User: The target is a peptidylprolyl isomerase: MGVHVETIAPGDGRTFPKRGQTCVVHYTGMLEDGKKFDSSRDRNKPFKFVMGKQEVIRGWEEGVAQMSVGQRAKMTISPDYAYGSTGHPGIIPPNATLIFDVELMKLE

The starting nanobody, numbered sequentially along its chain, is: QVQLQESGGGLVQPGGSLRLSCAASGRTISTYAVSWFRQAPGKEREFVATARKGDRPPFYADSVQGRFTVSRDNAKNTVYLQMNSLKPEDTAVYYCAIHRRPDTYVGAFYWGQGTQVTVSS

Computed backbone of the complex, before any changes:
């Protein structure tokens, strides 16, 4: 299944992340039951990562690559594009589908 | 980039002990949560134990609680898994893994190569 991206608010429709660019995002991550496990908004500090460097789970690399600057989207990520059967001990159970509300604020 | 190398596996009799090492190079691992996983033939990889970063206490899978202890030596850039009272069901390839973005739950895991542990009489 992979990652499914549903637009919440549109971006500019033309400026998309390329490999090597730094993506600056705000996000909230939830389990399927709605339990929040992480949020950059709670920290009041945008999260940055470099596209194509495997710093983040595969669903993020493929999902955020489909977003244009300014876009806010709901990303639904199947376990094999997230943490799979291992999960993330203590917070994300095995075989969990993850749901992210992500806003691509800018590229650097 | 970080590279992880497990060692210390081997053949041991039931009731015996082994100490596995997870040595890191390329980055200091004191800022990472380091987890041990294992995979038996024909089974999915399962969680064993986590050495959390800082002074946070480690935690363990129920199947190993009280028998295994995880620790770290930051001077040697190494995490250890002390395995006591070993049972045949502990037979597996043991992997260590780090979470590449330790400040978030969106970071990818990076895995070591694995070390074989065989518990058999």

All structures here, and all verdicts on whether binding rises, falls or holds, are computed rather than measured.

What happens with Thr104 to Glu and Phe109 to Leu in the binder's CDR3?

Advisor: The pair is expected to reduce affinity. In the starting design, Thr104 rests against the target's Phe47, and Phe109 against its Tyr83 and His88. The mutant cannot be placed reliably on the target, so its contacts are unknown and neither replacement can be singled out.

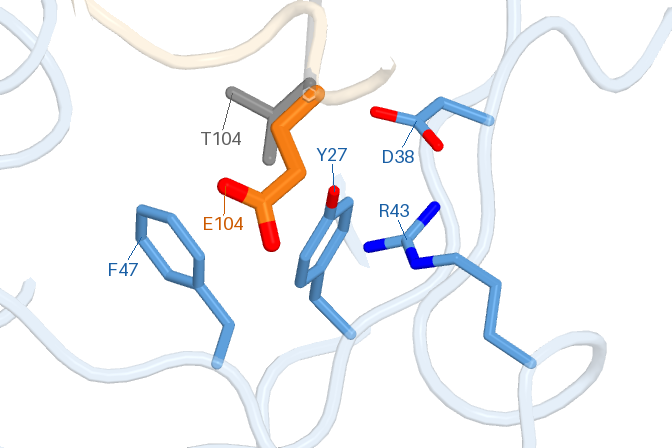
Thr104 to Glu near the target's Tyr27, Asp38, Arg43 and Phe47, with the old side chain gray, the new one orange and target residues blue. Throughout, dashed lines are the polar contacts of just the one model drawn; the text follows the consensus of the predictions, so the two can differ.

User: What about Thr50 to Trp with Phe59 to Gln, in CDR2?

Advisor: The predicted effect is neutral, so the starting design remains the baseline. Thr50 only grazes the target's Pro89, whereas Trp lies against Pro89 and Gly90. Meanwhile, Gln59 trades Phe's packing on Pro89 for a light touch on both residues. The gain and loss may cancel.

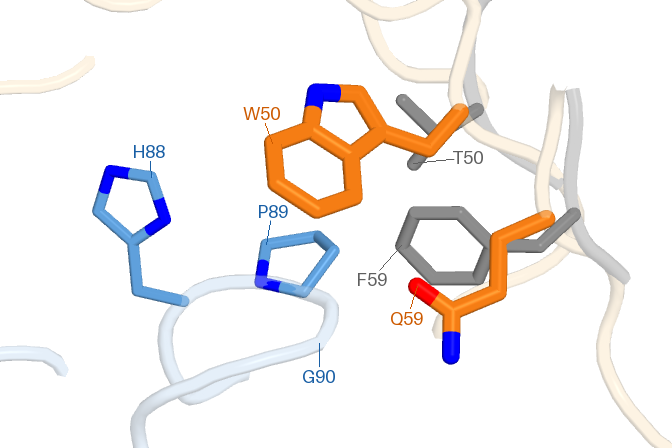
Thr50 to Trp and Phe59 to Gln beside the target's His88, Pro89 and Gly90.

User: How does Gly107 to Leu fare in CDR3?

Advisor: It is disfavored by the calculation. The backbone of Gly107 hydrogen-bonds to the target's Tyr83, and with Leu no dependable binding mode emerges. Glycine takes little room and allows unusual backbone angles, and this site may need either property.

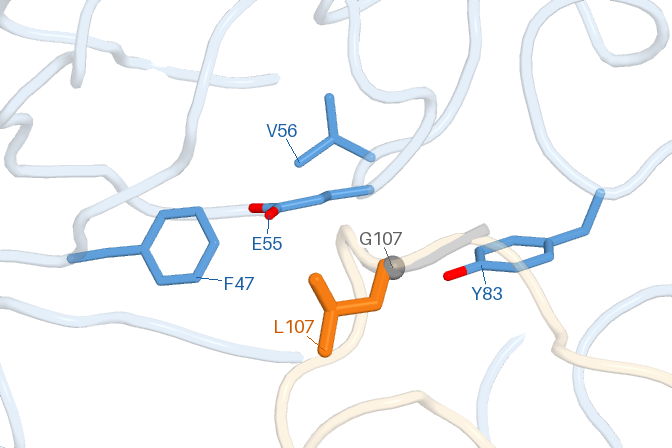
Gly107 to Leu among the target's Phe47, Glu55, Val56 and Tyr83.

User: Suppose CDR3 takes Arg101 to Pro and Gly107 to Pro.

Advisor: That is expected to reduce affinity sharply. Arg101 packs against the target's Phe47, hydrogen-bonds to the Lys48 backbone and forms a salt bridge with Glu55. Proline lacks that reach and charge, and at either position it restricts the backbone and removes an amide hydrogen. The mutant's placement is too uncertain to show which loss matters more.

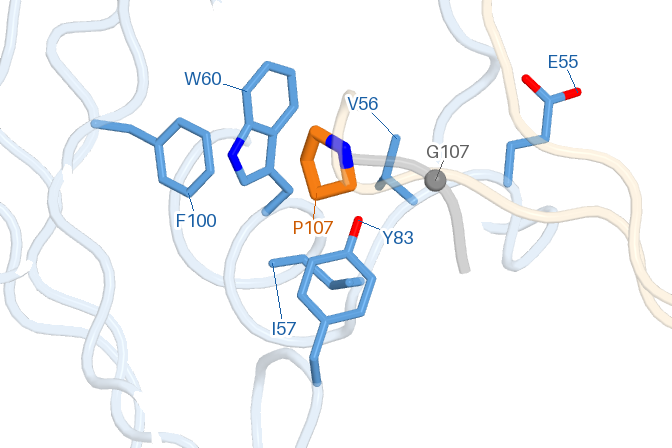
Gly107 to Pro with the target's Glu55, Val56, Ile57, Trp60, Tyr83 and Phe100.

User: And Tyr105 to Phe with Ala108 to Leu, in the same loop?

Advisor: The predicted effect is negative. Tyr105 contacts the target's Phe37, Asp38, His88 and Ile91, while its backbone bonds to Asp38 and Tyr83. Ala108 sits against the target's Val56 and pairs with the Glu55 backbone. No trustworthy complex is obtained, so the cause could be the missing hydroxyl, crowding by Leu, or both.

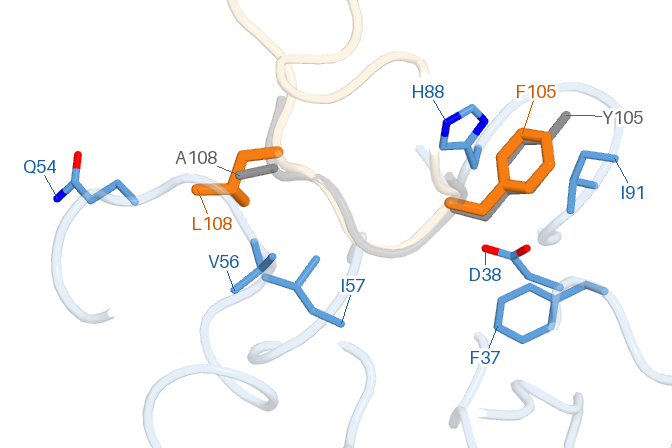
Tyr105 to Phe and Ala108 to Leu near the target's Phe37, Asp38, Val56, His88 and Ile91.

User: What does His99 to Asp do, at the start of CDR3?

Advisor: It is expected to enhance affinity, and this mutant becomes the baseline. His99 hydrogen-bonds to the target's Tyr83 and leans on His88. Asp keeps the His88 contact and moves its hydrogen bond to that residue. A short carboxylate plausibly complements the target's imidazole better than another histidine does.

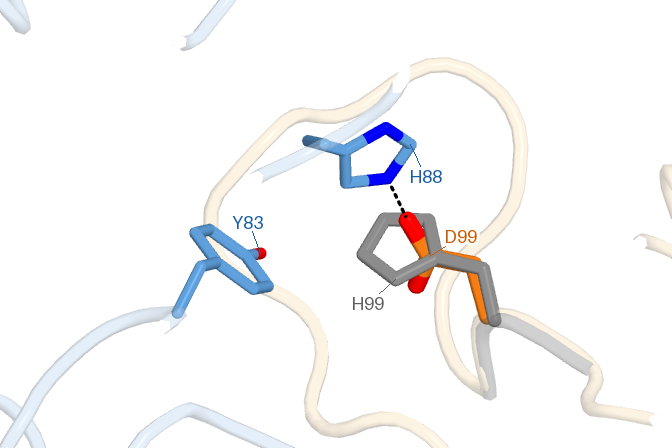
His99 to Asp beside the target's Tyr83 and His88.

User: How about Tyr105 to Lys?

Advisor: Predicted affinity is essentially unchanged, and the baseline stays. Lys loses the target's His88 but still contacts Phe37, Asp38 and Ile91, and keeps the backbone bonds to Asp38 and Tyr83. Elsewhere, the binder's Val106 loses its bond to Tyr83, and its Phe59 gains contact with the target's Gly90. Lysine's long hydrocarbon stem apparently covers for much of the ring.

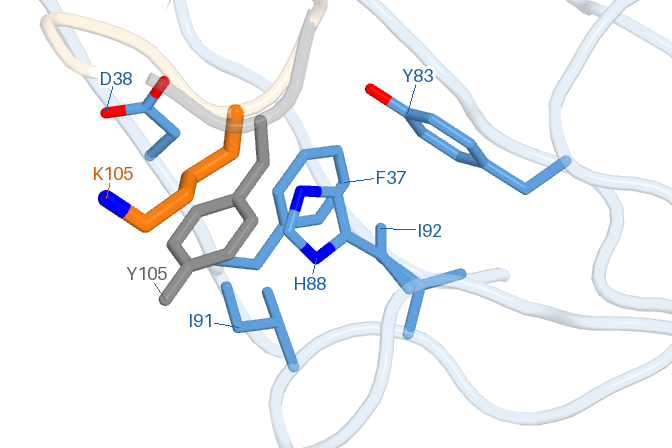
Lys replacing Tyr105 among the target's Phe37, Asp38, Tyr83, His88, Ile91 and Ile92.

User: What comes of Thr31 to Asp in CDR1 with Phe59 to Leu in CDR2?

Advisor: The pair is strongly favored by the calculation, and both replacements enter the baseline. Position 31 has no persistent contact with the target before or after, and Leu59 lies against the target's Pro89 just as Phe does. The contacts do not explain the gain, and neither replacement can take sole credit.

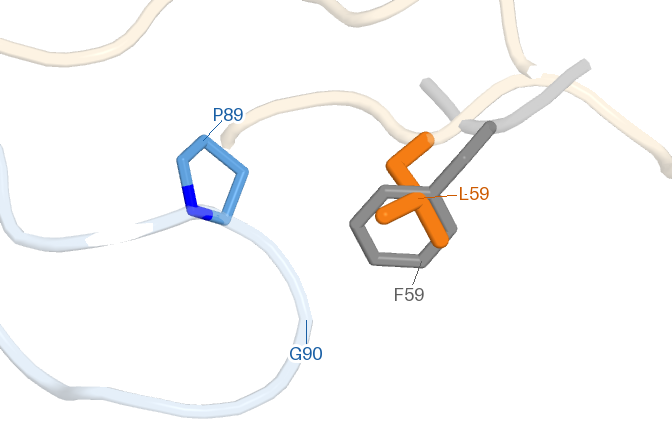
Phe59 to Leu next to the target's Pro89 and Gly90.

User: What if Arg100 to Tyr is combined with Tyr105 to Lys?

Advisor: The predicted effect is strongly negative. Arg100 hydrogen-bonds to the backbone of the target's Lys53 and Gln54, whereas Tyr merely rests on Glu55. Lys105 behaves as before, and the binder also loses backbone bonds from Arg45 and Val106 to the target's Ser85 and Tyr83, respectively. Since Lys105 alone is neutral on an earlier baseline, losing Arg100 is the likelier cause.

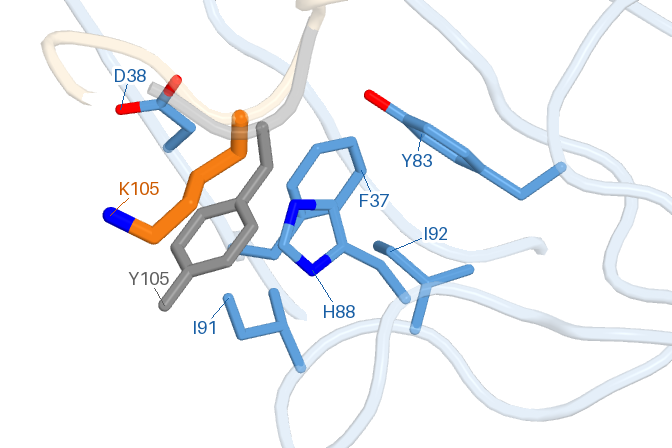
Tyr105 to Lys with the target's Phe37, Asp38, Tyr83, His88, Ile91 and Ile92.

User: What about Ser35 to Asn in CDR1 with Thr104 to Gly?

Advisor: Together they are expected to enhance affinity, and both are carried forward. Asn35 packs against the target's Pro89, which Ser only brushes. Gly104 gives up the target's Phe47 and lightly touches Tyr27, Asp38 and Arg43. The binder's Asp103 now takes over the Phe47 contact and gains a backbone bond to Arg43. Glycine may let the loop settle differently, though Asn35 could equally supply the benefit.

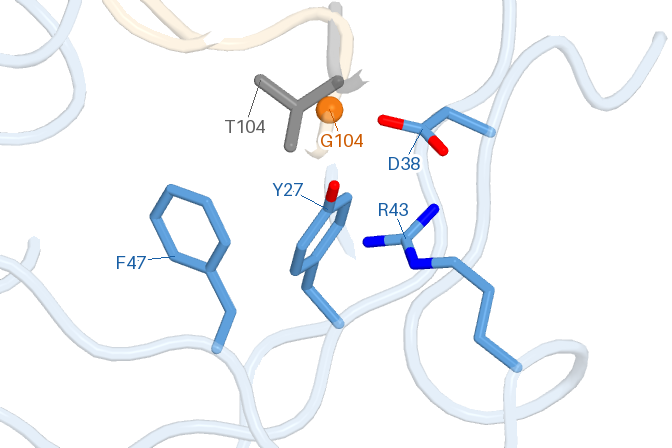
Thr104 to Gly near the target's Tyr27, Asp38, Arg43 and Phe47.

User: From there, what does Gly104 to Pro do?

Advisor: It is heavily disfavored by the calculation. Pro contacts the target's Phe47, but the binder's Asp103 loses both Phe47 and Arg43, and its Asp99 stops packing against His88. A new contact between the binder's Arg100 and the target's Gln54 evidently does not compensate. The rigid ring probably forces an unsuitable loop shape.

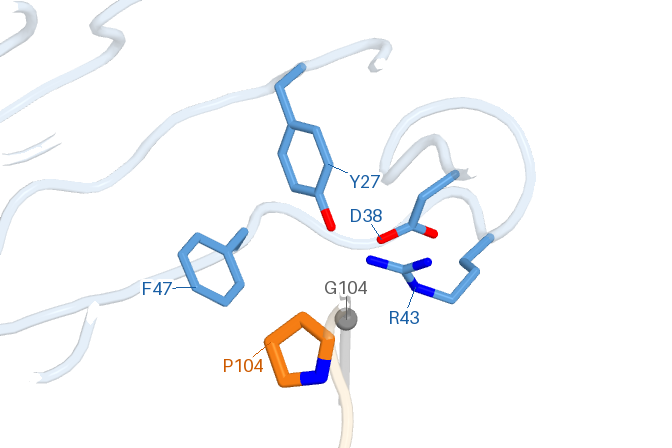
Gly104 to Pro beside the target's Tyr27, Asp38, Arg43 and Phe47.

User: And Gly104 to Asp with Phe109 to Leu?

Advisor: A large reduction in affinity is expected. In the baseline, Gly104 lies near the target's Asp38, and Phe109 meets Tyr83, His88 and Pro89. The mutant has no well-defined bound position. As in the first mutant, an acid at 104 accompanies Leu109, so repulsion from Asp38 and loss of the aromatic ring remain inseparable explanations.

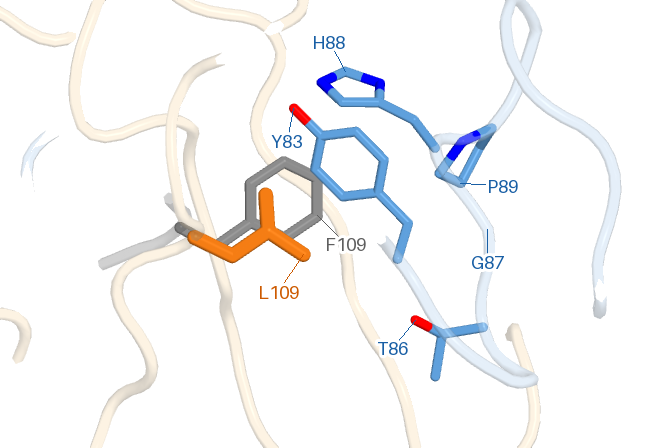
Phe109 to Leu by the target's Tyr83, Thr86, Gly87, His88 and Pro89.

User: How do Leu59 to Phe and Phe109 to Gln fare?

Advisor: Their predicted effect is markedly negative. Phe59 packs against the target's Pro89 and Gly90, which Leu only skims in this baseline. Gln109 keeps Tyr83 but loses His88 and Pro89, and the binder's Glu44 leaves the target's Ser85. Losing the ring at 109 is a plausible cause, but restoring Phe59 also undoes part of an earlier favored pair.

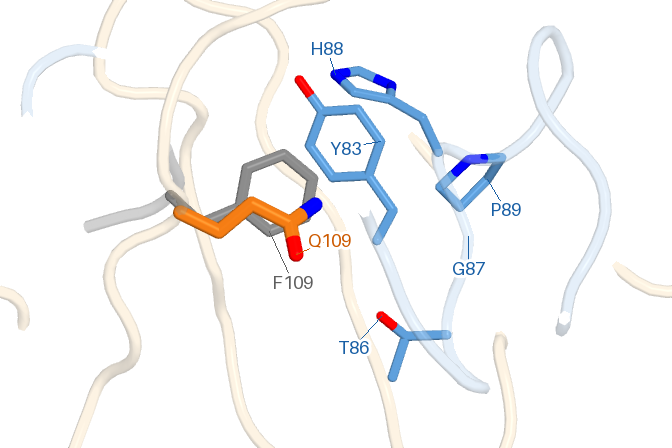
Phe109 to Gln with the target's Tyr83, Thr86, Gly87, His88 and Pro89.

User: What happens with Gly107 to Asp?

Advisor: It is expected to reduce affinity greatly. The backbone bond to the target's Tyr83 survives, while the binder's Asp103 loses the target's Phe47 and its Arg100 gains contact with Glu55. A carboxylate near Glu55 may be unwelcome, but uncharged Leu is disfavored too, suggesting that the site has little tolerance for a side chain.

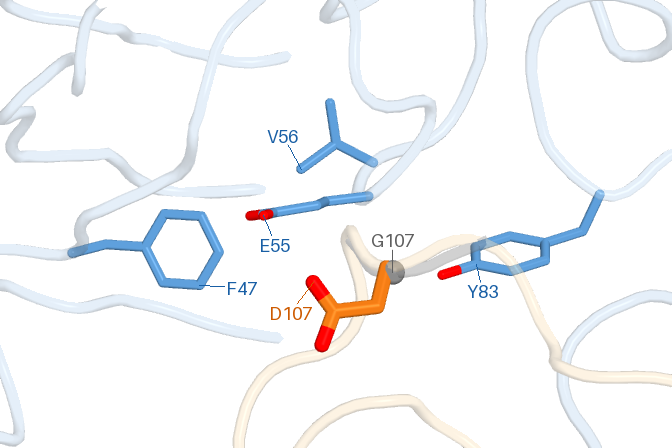
Gly107 to Asp among the target's Phe47, Glu55, Val56 and Tyr83.

User: What about Asp103 to Gly with Val106 to Ile?

Advisor: The calculation strongly disfavors the pair. Gly103 keeps the backbone bond to the target's Arg43 but loses Phe47. Val106 occupies a pocket formed by the target's Tyr27, Phe47, Trp60 and Phe100, with backbone bonds to Ile57 and Tyr83. Ile retains all of these and adds Val56, so more contact does not ensure a better prediction. Ile may overfill the pocket, or Gly103 may loosen the loop.

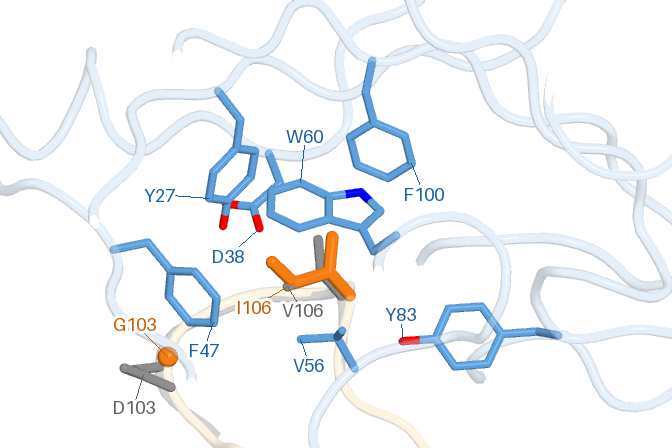
Val106 to Ile and Asp103 to Gly near the target's Tyr27, Phe47, Val56, Trp60 and Phe100.

User: And Gly104 to Ser with Tyr105 to Arg?

Advisor: Little change in affinity is expected, so the baseline stands. Ser104 contacts the target's Phe47, while the binder's Asp103 loses Phe47 and Arg43, and its Val106 loses the Tyr83 bond. Arg105 gives up the target's His88, keeps Tyr's other contacts and adds a hydrogen bond to the Phe37 backbone. That bond may help offset the losses.

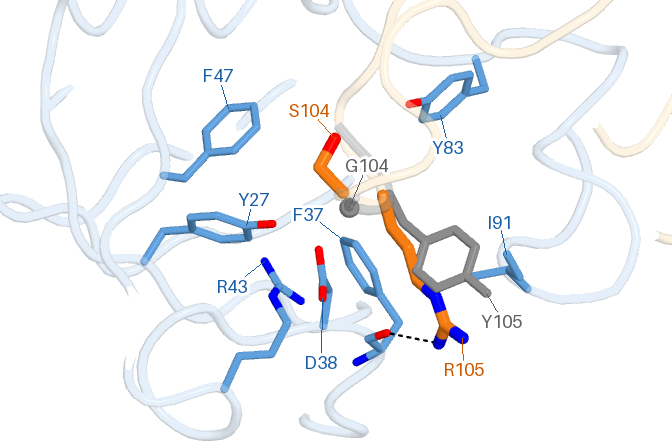
Tyr105 to Arg and Gly104 to Ser with the target's Phe37, Asp38, Arg43, Phe47, Tyr83 and Ile91.

User: What follows from Arg101 to Trp and Phe109 to Ala?

Advisor: The predicted effect is negative and large. Trp101 lies against the target's Phe47, Glu55 and Val56, but lacks Arg's salt bridge to Glu55 and bond to Lys48. Ala109 makes no lasting contact where Phe meets Tyr83, His88 and Pro89. The binder's Arg100 and Asp103 also lose their bonds to the target's Gln54 and Arg43, respectively. Either replacement could account for the drop.

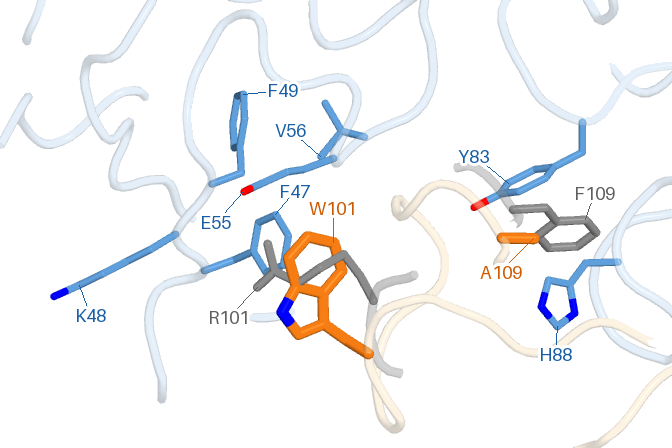
Arg101 to Trp and Phe109 to Ala near the target's Phe47, Lys48, Glu55, Val56, Tyr83 and His88.

User: How about Val106 to Asp with Gly107 to Val?

Advisor: This is expected to reduce affinity severely. Val106 fills the target's aromatic pocket and Gly107 bonds to Tyr83, but the mutant yields no convincing complex. Burying a charge in that pocket should be costly, and Val107 adds bulk where other side chains are disfavored, so both may contribute.

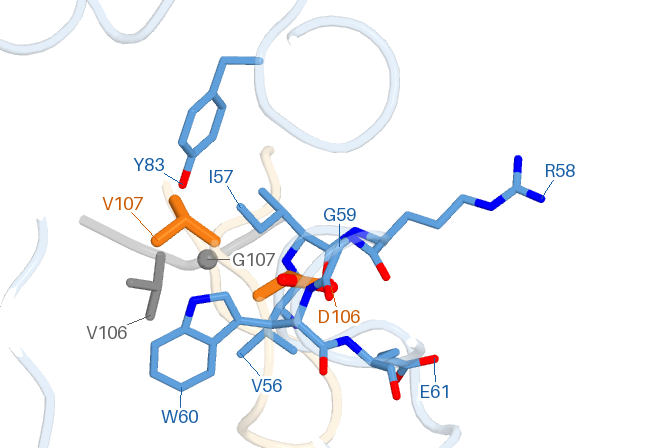
Val106 to Asp and Gly107 to Val, laid onto the baseline's pose near the target's Val56, Ile57, Trp60 and Tyr83.

User: Which design comes out best overall?

Advisor: The baseline carrying Thr31 to Asp, Ser35 to Asn, Phe59 to Leu, His99 to Asp and Thr104 to Gly. Its interface is modelled with confidence, and its predicted binding is far better than the starting design's.

Its sequence is: QVQLQESGGGLVQPGGSLRLSCAASGRTISDYAVNWFRQAPGKEREFVATARKGDRPPLYADSVQGRFTVSRDNAKNTVYLQMNSLKPEDTAVYYCAIDRRPDGYVGAFYWGQGTQVTVSS

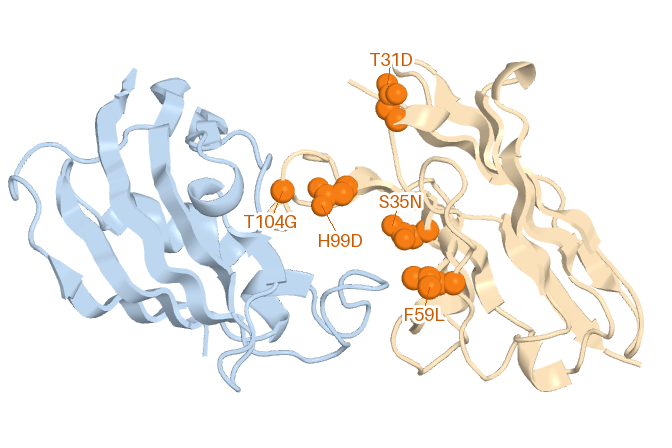
The whole final complex, with the target pale blue, the binder pale orange and side chains that differ from the start as orange spheres.

User: What does this target want from a binder?

Advisor: The predictions favor a CDR3 that seats a compact hydrophobic residue, Val106, in the target's aromatic pocket, with backbone hydrogen bonds along binder positions 105 to 108. Position 107 does best as glycine. Position 104 suits glycine, with serine tolerated alongside Arg105. Position 105 accepts Tyr, Lys or Arg, all long enough to lie against the target's Phe37 and Ile91.

Around that core, the calculation favors Asp99 facing the target's His88. It also appears to favor Arg100 and Arg101 for polar bonds along the edge near the target's Glu55, and aromatic Phe109 against Tyr83 and His88, although those three are only replaced in pairs. The target's loop from Ser85 to Pro89 rests on the binder's Phe37, Glu44, Arg45, Phe47 and Trp111, with Asn35 also on Pro89. Asn35, Asp31 and Leu59 are supported only as members of favored pairs.

The predictions argue against proline at 104 and side chains at 107. Less certainly, they argue against acids at 104 or 106, extra bulk at 106 or 108, and giving up Asp103, either arginine at 100 and 101, or the ring at 109.